Q: What surface of the target does this binder cover?

A: The target is a nuclear transport factor 2 family protein from a Chloroflexota bacterium. The helical, 63-residue minibinder lies across its strands and nearby loops, a surface rich in leucine and arginine. All structures and binding outcomes here are computed predictions, and none is measured.

Q: Here is the target: MAPLEIDPPTAARAFADAYFNLLRRGADGSLVLSRDHWRLEEATRDTFRFSAREEDAPDLEVRLDDVERLVWDRLPRQQVRSQIRFVLVSGDLWTFSGAVDESALPDRAVAP

And the starting binder: SKELTAELKRLVILMKKYPGDRKYQDEFMIVFMENESSFDEEQLDLVDELLALDEKYEKARNQ

Modelled complex:
């Protein structure tokens, strides 16, 4: 399935109630993988805020003013996986990837 | 690409050989998360296997 550019409300639904690995690629070429099992805690018009299941990590906040576009990639095969990419105006790229329950995702195949 | 397929095959071997070494799980996860959704069928089979190994090892590590 080809990646799809999406709006923030759709991205919030694509996170479902699931846990995600986070890969941060900086505009400078730096690369940091976090396996702190991030979950979307709150999505407002202005921000997305994530909490880590590993409780020592501070919450992560992304201001939507810093986001140039959001891309959703679903990798279904045997295991439904949701991959949401935040393309930041800074040139940084944040990729969240996690396994999701199929029932937690919007039913795009059956309903509009 | 042939290079991506070879890399995935190598990672299958290494993750099975060194299940306690998170380095190979991390190398796989980076390759997986950074590729656009252009995996061919062979690559998807390898990715499915690598995802299953990753999940298995993470679950065991959290015990």
């Amino acid at each position: 399935m080809a990646p799809l550019e999406i709006d923030p409300p759709t991205a919030a639904r694509a996170f479902a109630d699931a846990y995600f690995n986070l890969l941060r690629r900086g505009a400078d070429g730096s690369l940091v993988l976090s396996r702190d099992h991030w979950r979307l805690e709150e999505a407002t018009r202005d921000t997305f805020r994530f909490s880590a299941r590993e409780e020592d990590a501070p919450d992560l906040e992304v201001r939507l003013d810093d986001v140039e576009r959001l891309v959703w990639d679903r990798l279904p095969r045997q295991q439904v996986r949701s991959q949401i990419r935040f393309v930041l105006v800074s040139g940084d790229l944040w990729t969240f990837s996690g396994a999701v329950d199929e029932s937690a995702l919007p039913d795009r195949a059956v309903a509009p | 690409s042939k290079e991506l397929t070879a890399e995935l095959k190598r990672l299958v071997i290494l993750m099975k050989k060194y299940p306690g070494d998170r380095k190979y799980q991390d190398e796989f996860m980076i390759v997986f998360m950074e590729n656009e959704s252009s995996f061919d069928e062979e690559q998807l089979d390898l990715v499915d296997e690598l995802l299953a190994l990753d999940e298995k090892y993470e679950k065991a590590r959290n015990q």

What comes of swapping M to T at position 29, S to E at position 37 and E to D at position 58 of the binder?

A: Originally, M29 in helix 2 rests on target L33, loop residue S37 meets target P3, and E58 in helix 3 grazes target R35. The design ranks far lower. It cannot be placed reliably on the target, so the contacts offer no explanation.

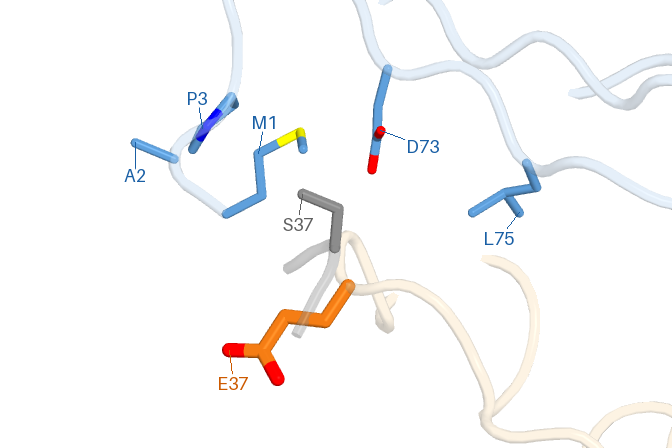
S to E at position 37 is shown near target P3, D73 and L75, with the old side chain gray, the new one orange and target residues blue. Only one of the repeated predictions is pictured each time, with dashes for its possible hydrogen bonds; the description keeps to bonds found in a majority of the models.

Q: How about R to Q at position 22, I to M at position 30 and M to N at position 33?

A: All sit in helix 2. R22 is near the like-charged target R35, I30 touches target L23 and L31, and M33 nestles among target N21, L22, L23, T95 and S97, its backbone hydrogen bonding to target Q83. The modelled interface deteriorates sharply. No dependable arrangement emerges, and no single swap can be blamed.

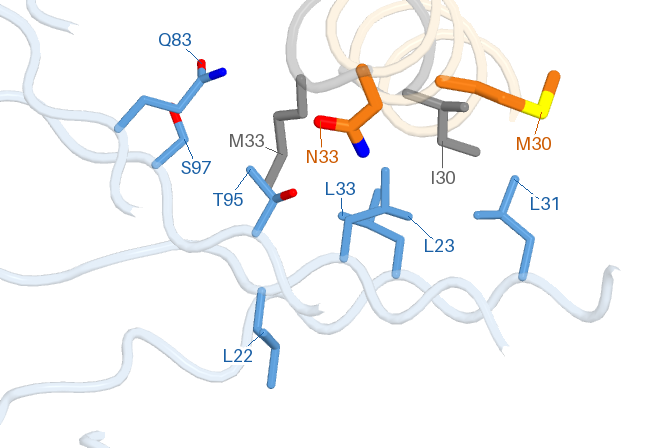
M to N at position 33 and I to M at position 30, overlaid on the earlier pose, appear with target L23, L31 and T95.

Q: And M to S at position 33 alone?

A: Replacing that methionine, which lies against the target's strands, is expected to reduce affinity greatly. Serine's packing is limited to target L23, and its backbone bonds to target R85. Binder E36 gains contact with R85, but binder I30, F32 and E34 lose packing. A long, nonpolar side chain probably helps seat the whole helix.

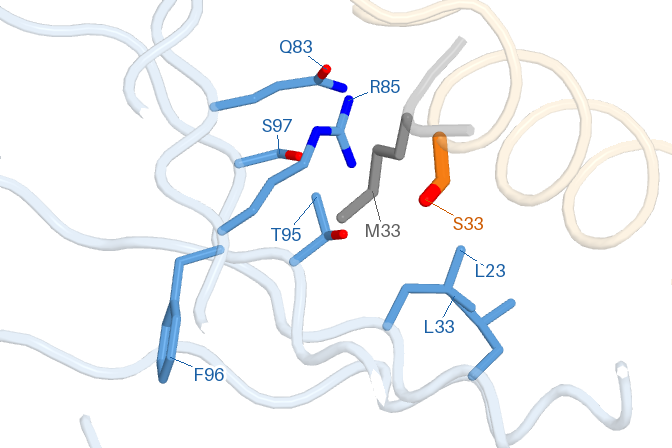
M to S at position 33 is drawn with target L23, Q83, R85 and S97.

Q: What about F to W at position 32, L to H at position 51 and E to D at position 58?

A: F32 leans on target L75 and R81, L51 also meets R81, and E58 skims target R35. This design ranks lower. W32 touches target L75 and S97, H51 hardly reaches R81, and D58 forms a salt bridge with R35. Looser packing around R81 may outweigh that bridge.

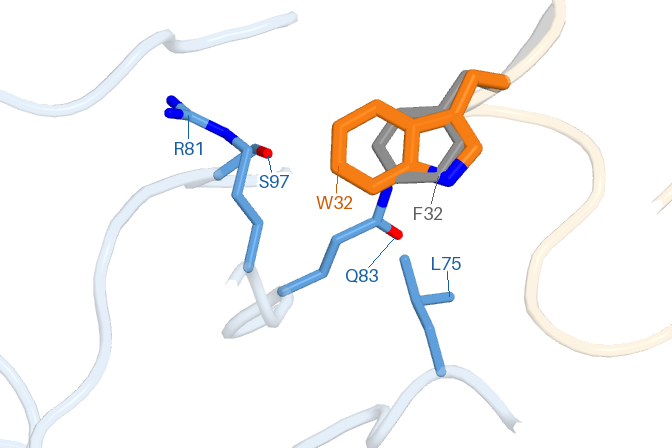
F to W at position 32 appears beside target L75, R81 and S97.

Q: What does D to L at position 26 do?

A: D26, in helix 2, touches target L33 and pairs with the positive charge of target R35. With leucine, the modelled interface deteriorates badly. The L33 contact survives, but the salt bridge goes, and binder L51 leaves target R81. The likely problem is that leucine offers R35 no polar partner.

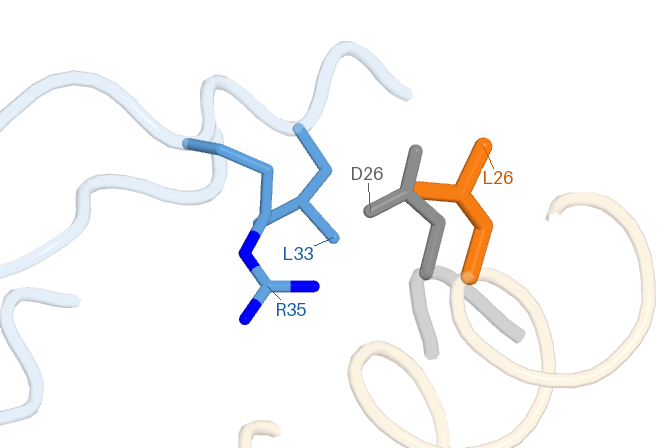
D to L at position 26 is shown with target L33 and R35.

Q: And M to Y at position 29?

A: The methionine rests on target L33, and this swap is expected to reduce affinity. Tyrosine instead reaches target N21 and R35 and hydrogen bonds to target R81. Meanwhile binder I30 loses target L23 and L31, and binder M33 loses N21, suggesting that the ring gains contacts at its neighbours' expense.

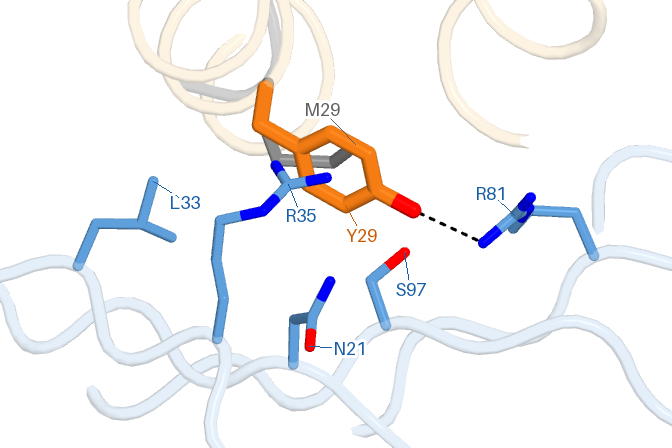
M to Y at position 29 is drawn among target N21, L33, R35 and R81.

Q: Suppose the swaps are M to N at position 33, S to Y at position 37 and D to V at position 45?

A: M33 lies on the target's strands, S37 meets target P3, and D45 in helix 3 has a salt bridge to target R77. The design ranks far below the current lead, still the starting binder. Its placement is uncertain. Losing methionine may contribute, as with serine, but is not isolated here.

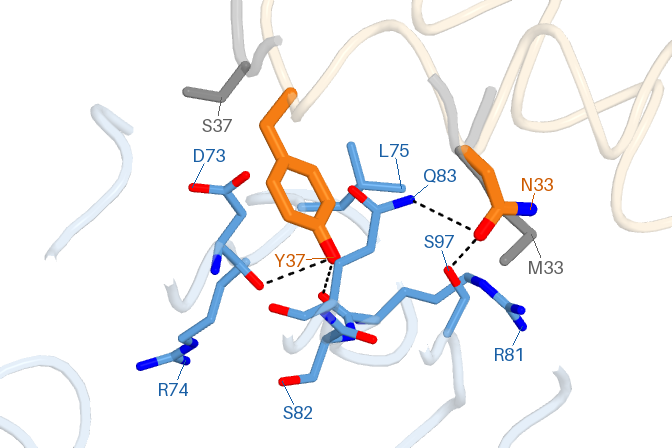
M to N at position 33 and S to Y at position 37 appear with target L75, Q83 and S97.

Q: What of R to E at position 22, F to L at position 32 and M to I at position 33?

A: R22 is close to target R35, F32 covers target L75 and R81, and M33 contacts the strands. Predicted affinity falls steeply, with no trustworthy binding geometry. Glutamate could in principle attract R35, but any such benefit is hidden in this combination.

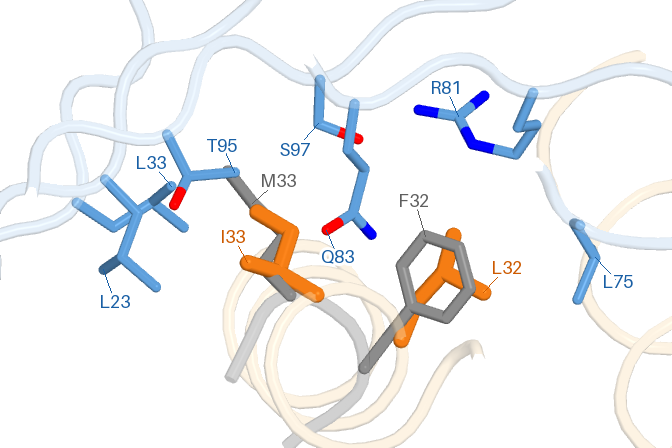
M to I at position 33 and F to L at position 32 are shown near target L23, L75 and R81.

Q: How does E to K at position 58 fare?

A: E58 only brushes target R35, and the ranking is essentially unchanged. Lysine forms a salt bridge with target D36, while binder R61 comes near the like-charged R35. These effects may cancel, and the swap is not kept.

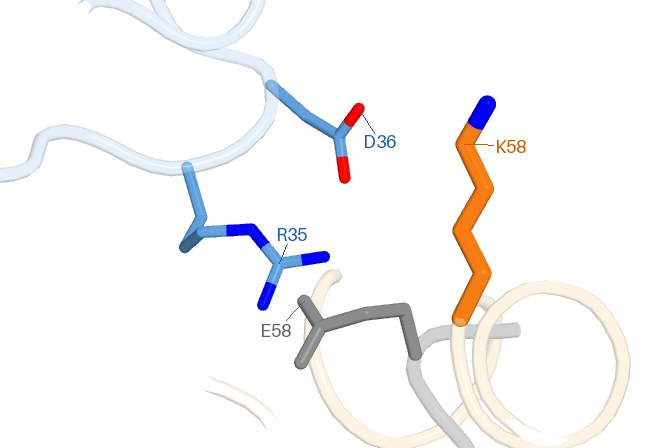
E to K at position 58 is drawn with target R35 and D36.

Q: And E to Q at position 58?

A: Starting from the same faint contact, the modelled interface holds steady. Glutamine also just grazes target R35, so charge here seems to matter little. The current lead stays.

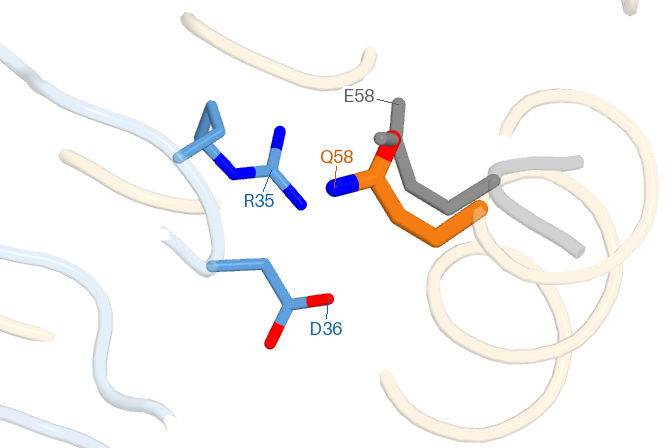
E to Q at position 58 appears beside target R35 and D36.

Q: What happens with F to Y at position 32?

A: The phenylalanine sits against target L75 and R81. Adding a hydroxyl ranks the design lower. Tyrosine retains only L75, binder L51 also loses R81, and binder S37 leaves target P3. In these surroundings, the polar group may shift the fit.

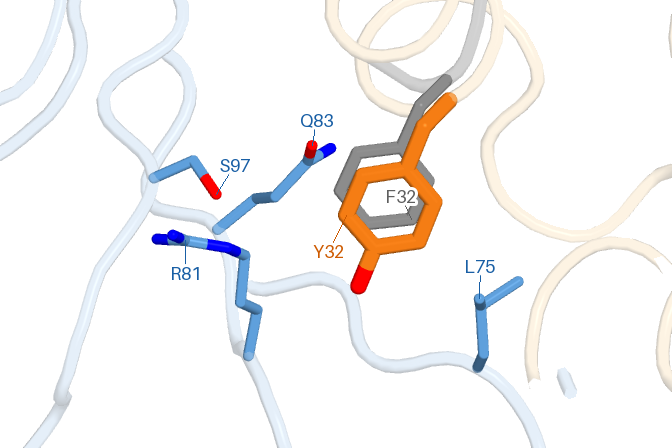
F to Y at position 32 is shown with target L75, R81 and Q83.

Q: What about M to A at position 29, F to L at position 32 and D to E at position 45?

A: M29 touches target L33, F32 meets target L75 and R81, and D45 pairs with target R77. Together the swaps are expected to reduce affinity. A29 and L32 keep those partners, and L32 adds a backbone hydrogen bond to target Q83, but E45 scarcely reaches R77. Binder I30 also comes off target L23 and L31. Either loss could contribute.

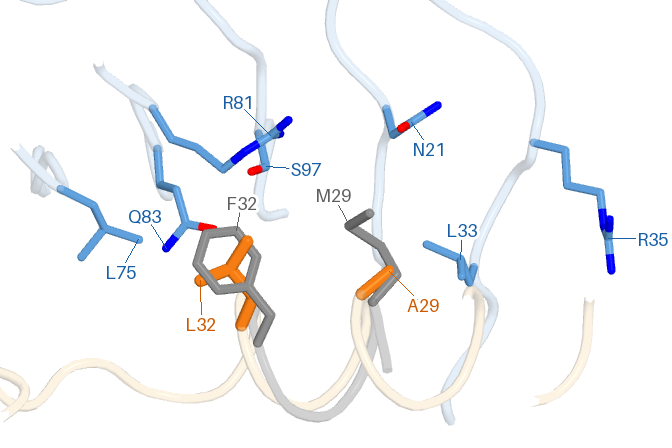
F to L at position 32 and M to A at position 29 are drawn with target L33, L75 and R81.

Q: And F to N at position 32?

A: Without the ring against target L75 and R81, the modelled interface deteriorates. Asparagine makes no lasting contact with the target, probably being too short and polar for this patch.

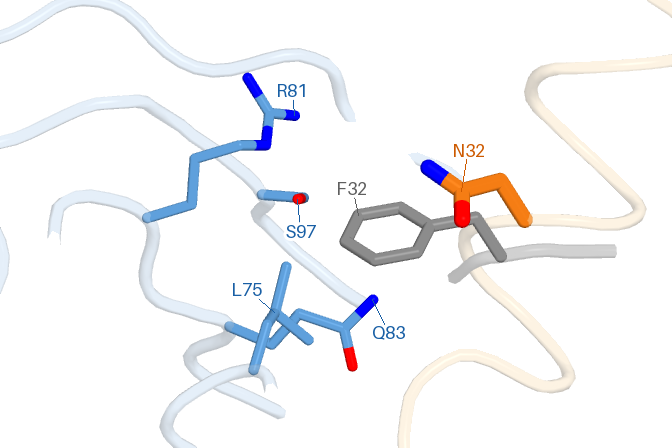
F to N at position 32 appears with target L75 and R81.

Q: What does D to H at position 48 do?

A: D48, in helix 3, forms a salt bridge with target R77. The design ranks higher and becomes the current lead. Histidine lies against target L75 and R77 and hydrogen bonds to the backbone of target P76. Binder F39 also gains L75, although helix 2 gives up some strand contacts. Since binder E41 and D45 already pair with R77, a ring that fits this target loop may be worth more than another negative charge.

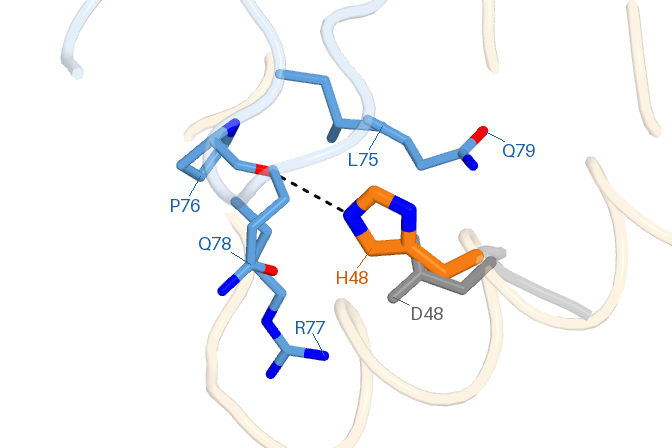
D to H at position 48 is shown beside target L75, P76 and R77.

Q: With H48 carried forward, what about E to M at position 36?

A: E36, in the binder's loop, touches target P3. Expected affinity stays about the same, so the swap is dropped. Methionine spreads over target D73, R74, L75 and Q83, but binder F32 loses Q83 and binder N35 loses a backbone hydrogen bond to target R85, perhaps an even trade.

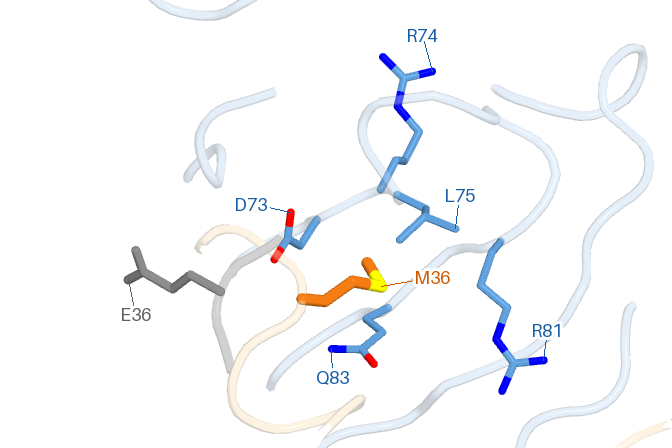
E to M at position 36, with the old binder overlaid on the new pose, is drawn among target D73, R74, L75 and Q83.

Q: And combining D to N at position 26, F to Y at position 32 and E to M at position 36?

A: In the current lead, D26 touches target L33 and pairs with target R35, F32 meets target L75, R81 and Q83, and E36 rests on target P3. The modelled interface improves, and all three swaps are kept. N26 retains L33 and hydrogen bonds to R35, supplying the polarity that leucine lacks. Y32 holds only L75, while M36 covers target D73, R74, L75, R81 and Q83. Methionine may fill in where tyrosine withdraws, but no swap earns the credit individually: neither of those helps alone in earlier designs, and N26 is never isolated.

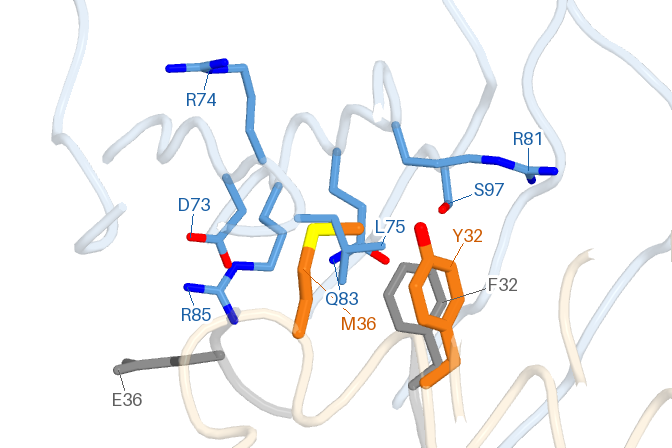
E to M at position 36 and F to Y at position 32 appear with target D73, R74, L75, R81 and Q83.

Q: What comes of F to Y at position 39?

A: F39, in the binder's loop, lightly brushes target L75. The design ranks about level with the current lead, which stays. Tyrosine settles onto L75 while binder M36 loses target R74 and L75, so they may compete for the same surface.

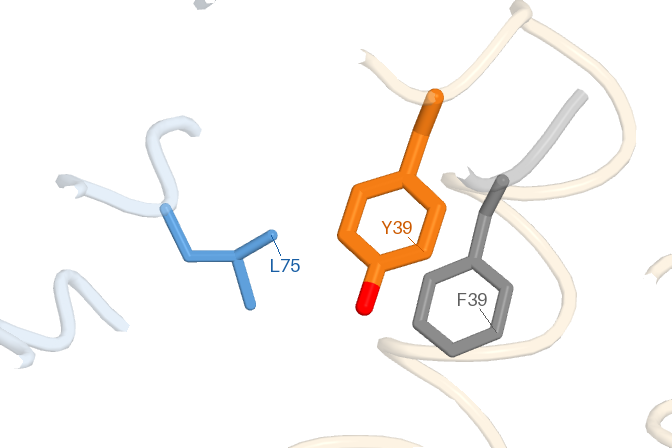
F to Y at position 39 is shown with target L75.

Q: Which design is best overall?

A: The one carrying N26, Y32, M36 and H48. It ranks far higher than the start, and its interface is predicted with confidence.

Its sequence is: SKELTAELKRLVILMKKYPGDRKYQNEFMIVYMENMSSFDEEQLDLVHELLALDEKYEKARNQ

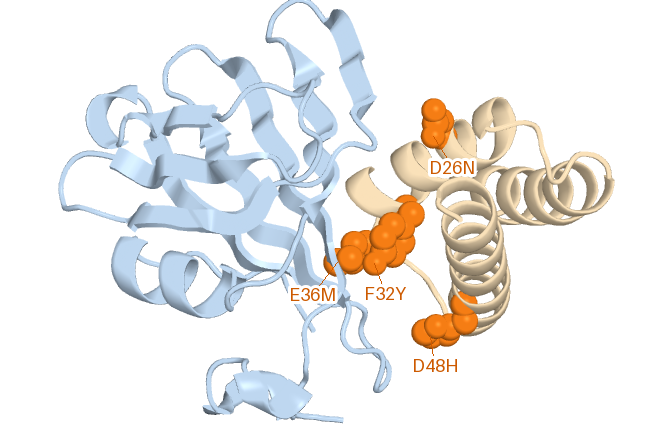
The whole final complex is shown with the target pale blue, the binder pale orange and side chains that differ from the start as orange spheres.

Q: So what does this target want from a binder?

A: The predictions favor methionine at binder position 33, against the strands around target L23, T95 and S97. Every design replacing it ranks far lower, though only serine is tried alone. They favor a polar partner for target R35 at position 26, and histidine at position 48 against target L75 and R77, with binder E41 and D45 still supplying negative charge nearby. Position 32 suits phenylalanine, or tyrosine when accompanied by binder N26, M36 and H48.

They disfavor leucine at position 26, tyrosine at position 29, and small polar side chains at positions 32 and 33. Changing the charge at position 58 or adding a hydroxyl at position 39 makes little predicted difference. A new contact is best judged together with what its neighbours give up.